# Fitting a helical minibinder to a STAS/SEC14 domain

The site on this STAS/SEC14 domain-containing protein from Eubacteriales posed a problem of mixed chemistry. Aromatic and aliphatic side chains lay among carboxylates and exposed loop backbone, so a binder had to cover nonpolar surface while accommodating polar groups that would otherwise be solvated by water.

Target sequence: MKRIKDKFESEYDDIQLAINKKSFELNYNGGTIWCEHLDGMGINDQEVIAKFKGDLSKMMRPSVSSNVIINLDETKITESISNEIVEGLVGDNKRLRKVAFVGVDKKHYSLFKKIHNYSGAIVEFFDDYEKAKEWVL

Starting minibinder, 63 residues: MTESDRLALQAVEAFRETVAAMRARVIASGLDERPRQQYYKTRRELKKGVVAYIDRLEELEAQ

The predicted pose of the binder on its target:
């Protein structure tokens, strides 16, 4: 009984790990938002990091929004993922205005709040993607 | 293997079948934000329900 429950609680289903939504810039309520889709990727941290790094050059173009949503819902956040996100967002000359995180457990908040300390961007956390869009503008 | 173990494994398998069907539906919708978020939320609630069911089986077995 306990072995079945512990295994079930700790594992992601491979079928769930196949969600992959392209990242893009959204026009919303008269403003713009870079929507970084790292959600639904399960335990595949190498693919999460590769996707984020591939998106960074677009996200950091001066003509692209300084308002960013990073959706990590149903993606296991490893130390490697969190470090790459923080480094990527603070390591460019472009100054982000606001960064909204969606689907991030409270245990990761202090690490992602370092983005504010190093860049001045306002960082906030959400369960609901629609509320994140409203806040980030 | 106990009857409780069999029922627990059966619940886990039903969860996987249900989630696979829900995932197929969200892909067919074009990975829109609301269906995707609802899929994640529903999956989490179903998982909690299976855990609660397994906890109840353990409780009854201890009586």
């Amino acid at each position: 009984m306990k072995r079945i429950k512990d295994k079930f609680e700790s594992e992601y289903d491979d079928i769930q790990l196949a969600i992959n939504k392209k990242s893009f810039e959204l026009n919303y309520n008269g403003g713009t938002i870079w929507c970084e889709h790292l959600d639904g990727m399960g335990i595949n941290d190498q693919e999460v990091i590769a996707k984020f790094k591939g998106d960074l050059s677009k996200m950091m173009r001066p003509s692209v929004s300084s308002n960013v949503i990073i959706n990590l819902d149903e993606t296991k956040i490893t130390e490697s993922i969190s470090n790459e996100i923080v480094e990527g967002l603070v390591g460019d000359n472009k100054r982000l205005r606001k960064v909204a995180f969606v689907g991030v457990d409270k245990k990761h908040y202090s690490l992602f709040k370092k983005i504010h300390n190093y860049s001045g961007a306002i960082v906030e956390f959400f369960d609901d993607y629609e509320k994140a869009k409203e806040w980030v503008l | 293997m106990t009857e409780s173990d069999r029922l627990a494994l059966q619940a886990v398998e039903a969860f996987r079948e249900t989630v696979a069907a829900m995932r197929a539906r969200v892909i067919a919708s074009g990975l829109d934000e609301r269906p995707r978020q609802q899929y994640y939320k529903t999956r989490r609630e179903l998982k909690k329900g299976v855990v609660a069911y397994i906890d109840r089986l353990e409780e009854l077995e201890a009586q």

Two binder helices and their connecting loop faced the site. Each variant was made from, and compared with, the best design so far, called the reference. Every structure, and every rise or fall in binding, was a computational estimate rather than a measurement.

## Variant 1

Val51Ala was predicted to diminish binding. On the binder's second helix, valine had rested against target Lys5, Phe8 and Glu9, whereas alanine reached only Glu9. A lone methyl group probably covered too little of this target helix.

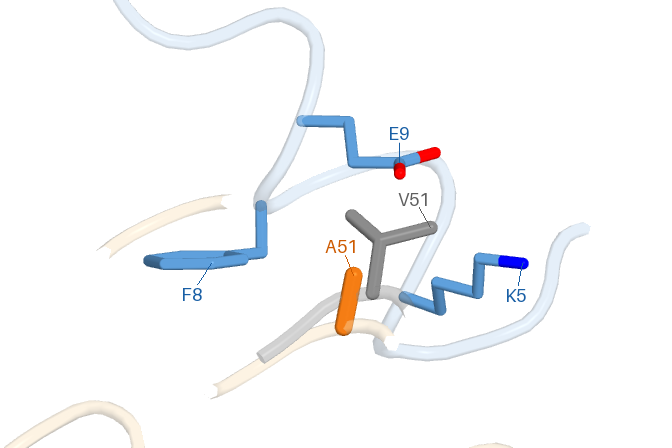
Val51Ala beside target Lys5, Phe8 and Glu9, with the old side chain gray, the new one orange and target residues blue. Only one of the repeated predictions is pictured each time, with dashes for its possible hydrogen bonds; the text follows the consensus of the predictions, so the two can differ.

## Variant 2

With Lys47Phe, computed binding went up. The second-helix lysine had donated hydrogen bonds to the backbone of target Phe8, Glu9 and Glu11. Phenylalanine gave these up, kept the packing against Phe8 and Glu9, and added target Tyr12. Joining two aromatic neighbors apparently outweighed the bonds of an ammonium group that was costly to desolvate. This variant became the reference.

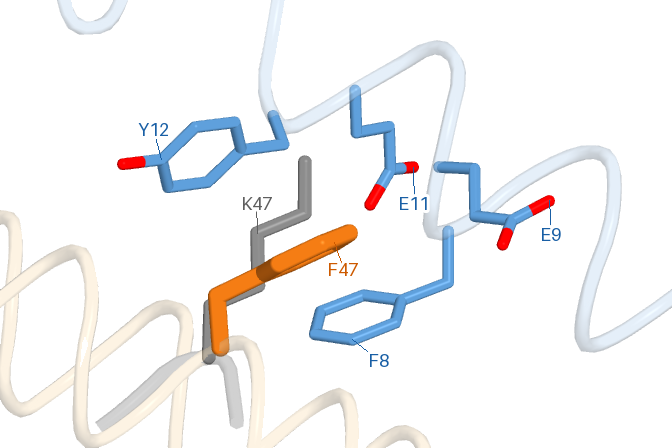
Lys47Phe with target Phe8, Glu9, Glu11 and Tyr12.

## Variant 3

Ala8Leu + Tyr39Phe + Arg44His was far inferior by the score. In the reference, Ala8 lay against target Met1 and Ile4, Tyr39 bonded to the backbone of target Leu17, and Arg44 paired with target Asp73 and Glu74. A mostly neutral histidine would replace those salt bridges poorly, but no reliable complex emerged to show the cause.

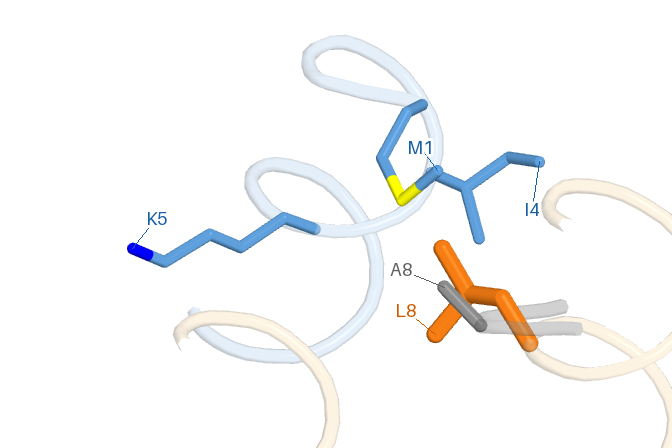
Ala8Leu near target Met1, Ile4 and Lys5.

## Variant 4

Leu31Ile + Glu33Ser + Arg44Lys was expected to be a weaker binder. In the binder's loop, Ile31 lost leucine's packing on target Ile19 and its backbone hydrogen bond to target Lys21. Ser33 gained a hydrogen bond to target Glu130 but forfeited a salt bridge to target Lys133. Lys44 paired with target Glu74 alone, where arginine had also held Asp73. The effects could not be separated.

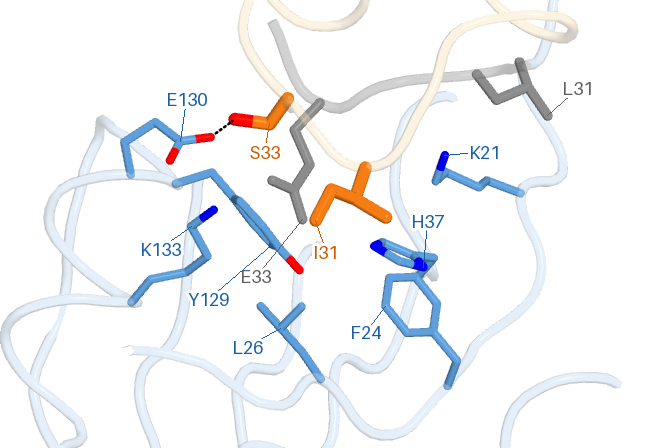
Leu31Ile and Glu33Ser with target Lys21, Tyr129, Glu130 and Lys133.

## Variant 5

Arg23Val sent computed binding sharply down. From the first helix, arginine had hydrogen-bonded to the backbone of target Gln16 and Ala18. Valine, short and without side-chain donors, touched target Ile19 and Glu47 in a shifted pose, and the binder's loop released target Lys21. Arginine's reach to the target backbone seemed to help orient the whole binder.

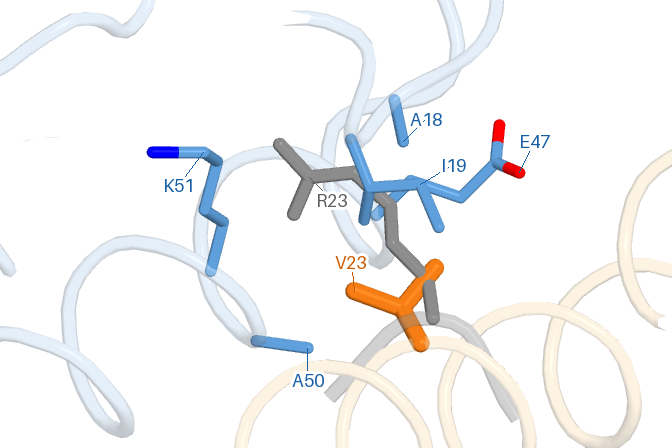
Arg23Val near target Ala18, Ile19 and Glu47, with the old binder laid onto the new pose.

## Variant 6

Phe15Tyr + Arg36Tyr + Arg44Lys was predicted to diminish binding greatly. Binder Phe15 had packed against target Phe8 and Tyr12, while the two arginines had engaged target Asp39, Asp73 and Glu74. Tyrosine at position 36 could not keep the salt bridge to Asp39, although the modelled complex was too uncertain to reveal new contacts.

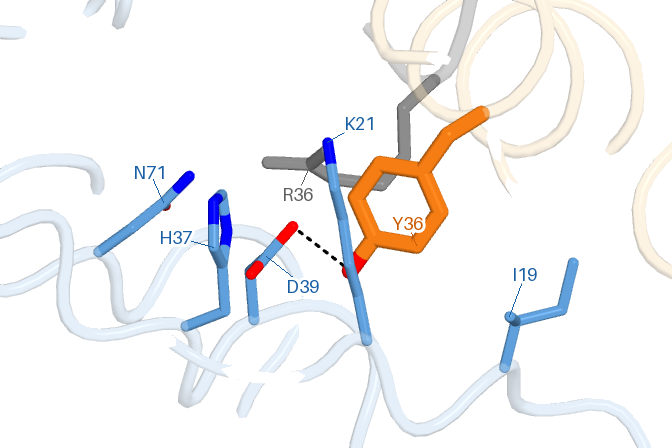
Arg36Tyr with target Ile19, Lys21 and Asp39.

## Variant 7

Arg36Thr + Arg43Asn + Leu57Glu was expected to be a much weaker binder. The second-helix arginines had paired with target Asp39 and Glu74, respectively, whereas Leu57 had only grazed target Met1. The variant could not be placed with confidence. Removing two positive charges and adding a negative one plausibly suited this acidic surface badly.

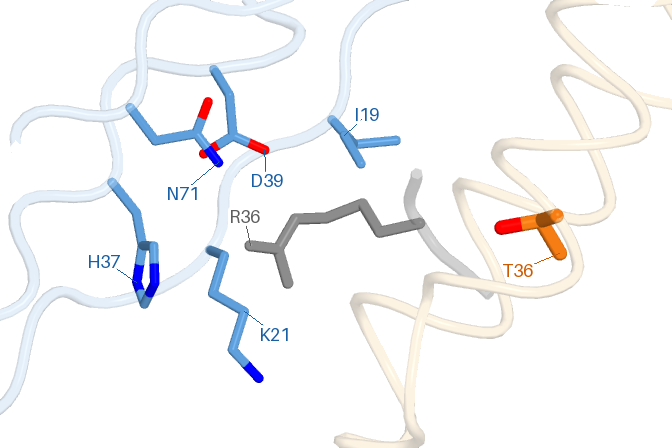
Arg36Thr near target Ile19, Lys21 and Asp39, laid onto the reference pose.

## Variant 8

For Phe15His + Arg36Tyr + Arg43Met, computed binding fell steeply. A more polar ring replaced the one facing target Phe8 and Tyr12, and the same two arginines again became neutral. Either kind of change could have contributed, but there was no dependable pose to decide between them.

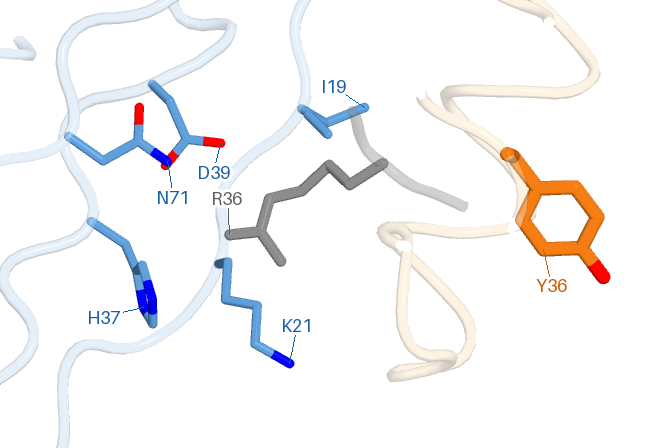
Arg36Tyr near target Ile19, Lys21 and Asp39, superimposed on the reference pose.

## Variant 9

Arg43Trp + Phe47Tyr + Ile54Val proved markedly inferior by the score. Tryptophan put a bulky neutral ring where arginine had bonded to target Glu74 and the Leu17 backbone. Tyrosine added a hydroxyl to the ring facing target Phe8 and Tyr12, and valine shortened the side chain facing target Met1 and Lys5. The new contacts remained unresolved.

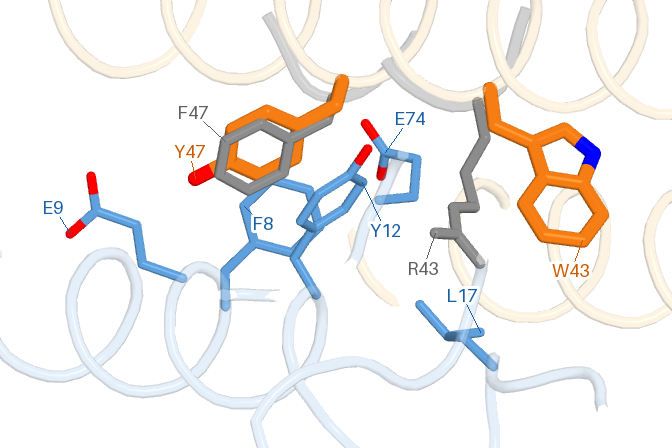
Arg43Trp and Phe47Tyr with target Phe8, Tyr12, Leu17 and Glu74, laid onto the reference pose.

## Variant 10

Phe15Leu + Tyr40Phe + Phe47Trp was predicted to diminish binding substantially. Leu15 no longer held target Phe8 and Tyr12. Phe40 stayed against the target's acidic loops but, lacking a hydroxyl, lost the hydrogen bonds to target Asp39 and the Gly40 backbone. Trp47 kept its predecessor's partners. The contacts thus pointed toward binder positions 15 and 40 without isolating either.

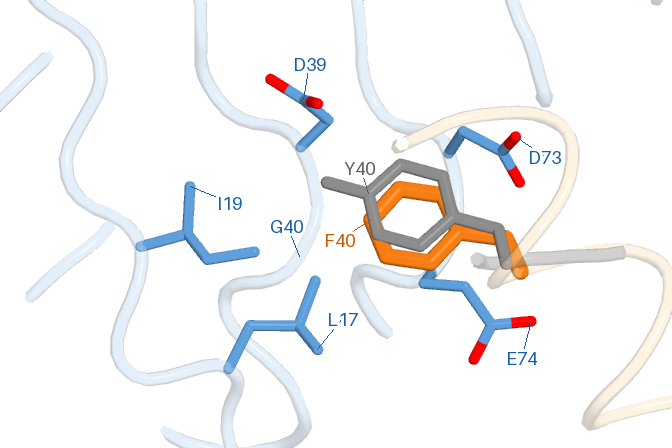
Tyr40Phe with target Asp39, Gly40, Asp73 and Glu74.

## Variant 11

Computed binding went down with Val12Ala + Leu31Val + Arg36Lys. Ala12 still touched target Phe8, and Lys36 kept the salt bridge to target Asp39. However, neither Val31 nor Lys36 packed against target Lys21, and Val31 also left target Ileu19's side. Charge was conserved, so thinner packing may have accounted for the decline.

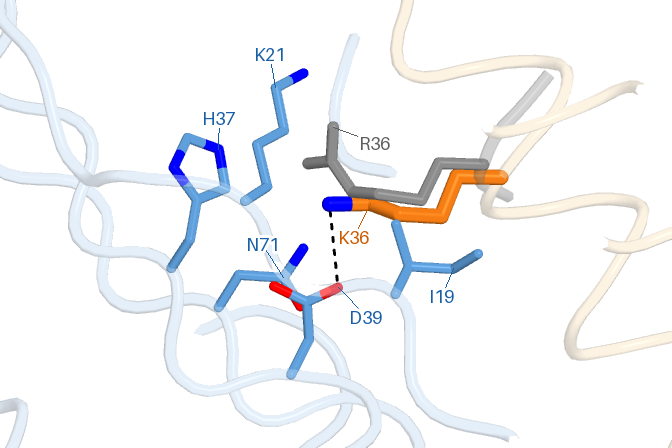
Arg36Lys beside target Ile19, Lys21 and Asp39.

## Variant 12

Ala8Leu + Arg36Leu + Val51Ala was expected to be a far weaker binder. Leu8 found no partners beyond target Met1 and Ile4. Leu36 retained contact with target Ile19 but could not pair with Asp39, and Ala51 scarcely reached target Phe8. Val51Ala had been unfavorable alone, and the missing salt bridge probably added to the cost.

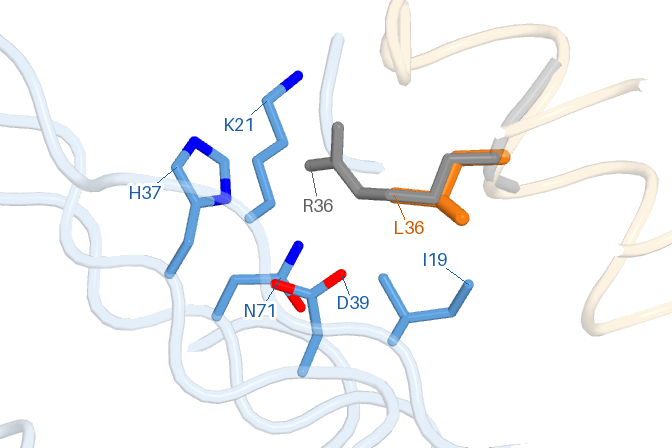
Arg36Leu facing target Ile19, Lys21 and Asp39.

## Variant 13

Asp5Glu + Arg16His + Glu58Asp was superior by the score. Glu5 stayed against target Ile4 but lost a hydrogen bond to the target's Met1 backbone. His16 replaced a salt bridge to target Glu11 with a hydrogen bond and packing, and Asp58 still touched Met1. These modest exchanges did not clearly explain the gain. All three substitutions entered the reference.

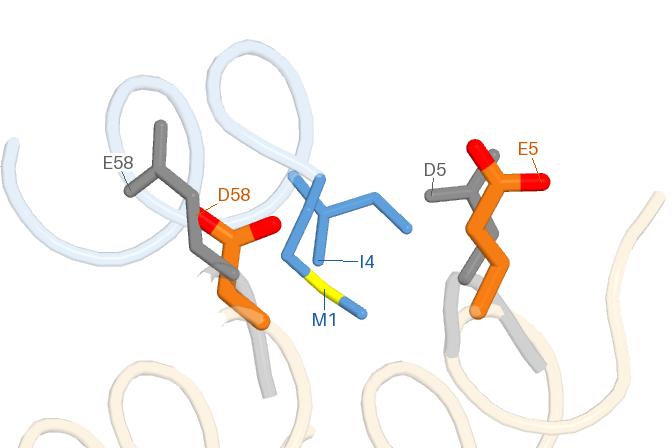
Asp5Glu and Glu58Asp with target Met1 and Ile4.

## Variant 14

Leu31Gly + Arg43Lys + Val51Leu was predicted to boost binding. Leu51 reached target Lys5 as well as Phe8, while Lys43 preserved the salt bridge to target Glu74 and also packed against it. Gly31 surrendered most of the loop's contact with target Ile19 and Lys21. Fuller packing along the second helix may have compensated, consistent with the cost of alanine at position 51. The three were carried forward together.

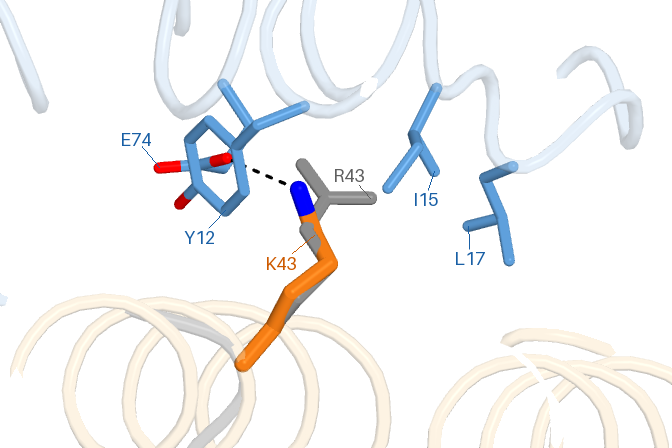
Arg43Lys with target Tyr12, Ile15, Leu17 and Glu74.

## Variant 15

Ile54Ser lowered computed binding. Serine remained next to target Met1 and Lys5, so the partners were unchanged. A small polar side chain presumably covered the methionine and the lysine's methylene groups less well than isoleucine had.

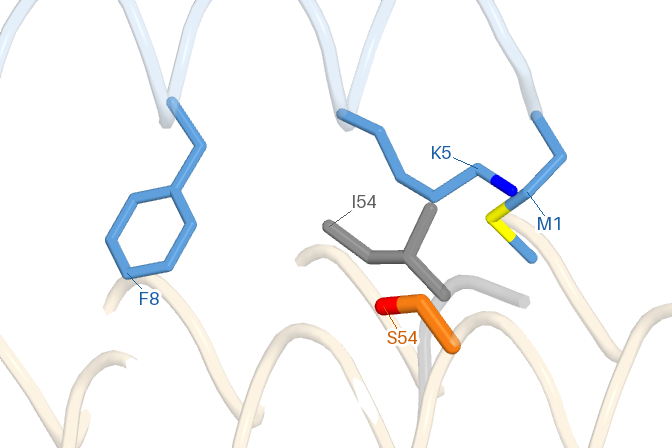
Ile54Ser near target Met1, Lys5 and Phe8.

## Variant 16

By the score, Arg44Thr was far inferior. Threonine formed a hydrogen bond to target Tyr12, but the salt bridges to target Asp73 and Glu74 disappeared. This single substitution suggested that the adjacent carboxylates needed a long cationic partner, in keeping with the earlier combinations containing histidine or lysine here.

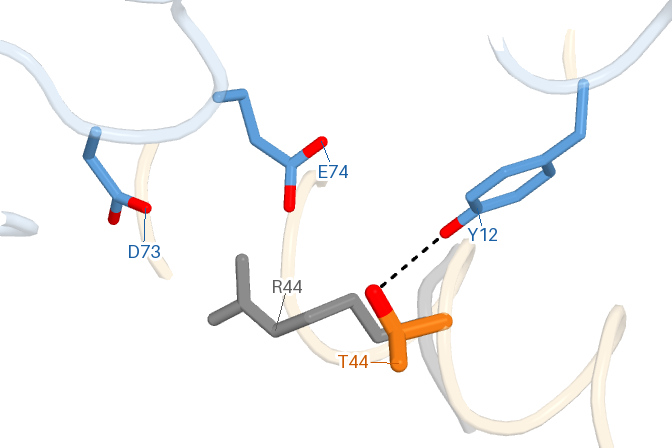
Arg44Thr with target Tyr12, Asp73 and Glu74.

## Variant 17

With Arg23Met + Tyr39Phe + Phe47Tyr, computed binding dropped sharply. Arg23 had bonded to the backbone of target Gln16 and Leu17, whereas Met23 lay against target Gln46, Glu47 and Ala50 in a displaced pose. Phe39 lost contact with target Leu17, while Tyr47 kept the same neighbors. The displacement recalled Arg23Val and made the missing arginine a likely contributor.

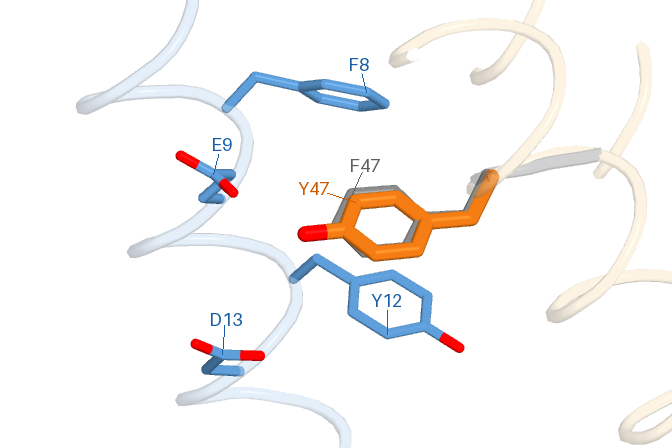
Phe47Tyr near target Phe8, Glu9 and Tyr12, with the old binder laid onto the new pose.

## Variant 18

Val12Ile + Arg25Lys + Tyr40Arg was expected to be a much weaker binder. Ile12 still met target Phe8, and binder position 25 made no lasting contact in either form. Arg40 only brushed target Asp73 and Glu74, losing tyrosine's broad packing and its hydrogen bonds to target Asp39 and Gly40. Even among carboxylates, positive charge apparently could not replace a well-fitted phenol.

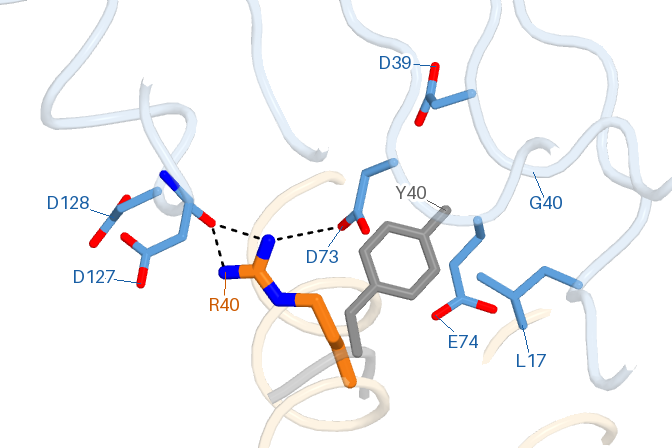
Tyr40Arg with target Leu17, Asp39, Gly40, Asp73 and Glu74.

## What the target favored

Variant 14 was the best design overall, far superior to the start by the score, with a confidently modelled interface. It carried Asp5Glu + Arg16His + Leu31Gly + Arg43Lys + Lys47Phe + Val51Leu + Glu58Asp.

Final sequence: MTESERLALQAVEAFHETVAAMRARVIASGGDERPRQQYYKTKRELFKGVLAYIDRLDELEAQ

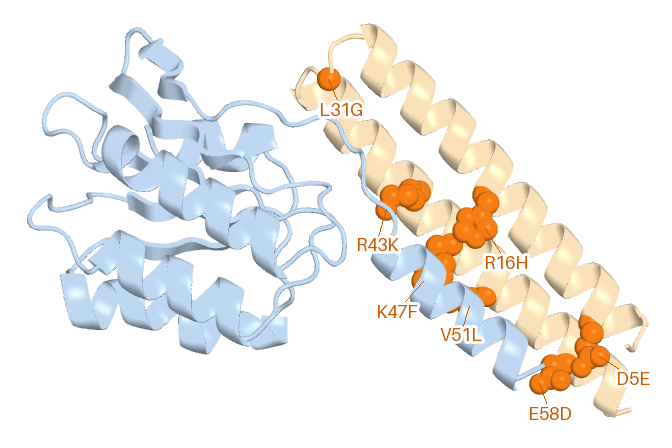
The final complex, with the target pale blue, the binder pale orange and side chains that differ from the start as orange spheres.

Along the target's N-terminal helix, the predictions favored nonpolar coverage: binder Phe15 and Phe47 against target Phe8 and Tyr12, and sizeable aliphatic side chains at binder positions 51 and 54. At the target's loops they favored specific polar partners. Binder Arg23 held exposed backbone, Tyr40 combined ring packing with hydrogen bonds, and Arg36, Lys43 and Arg44 met target Asp39, Asp73 and Glu74. Contacts from binder loop position 31 appeared dispensable in at least one combination.

The clearest changes to avoid, each tested alone, were replacing Arg23 or Arg44 with a short neutral residue and shrinking position 51 or 54 to alanine or serine, respectively. Combined substitutions also argued, less directly, against neutralizing binder positions 36 and 43 or replacing Phe15 and Tyr40.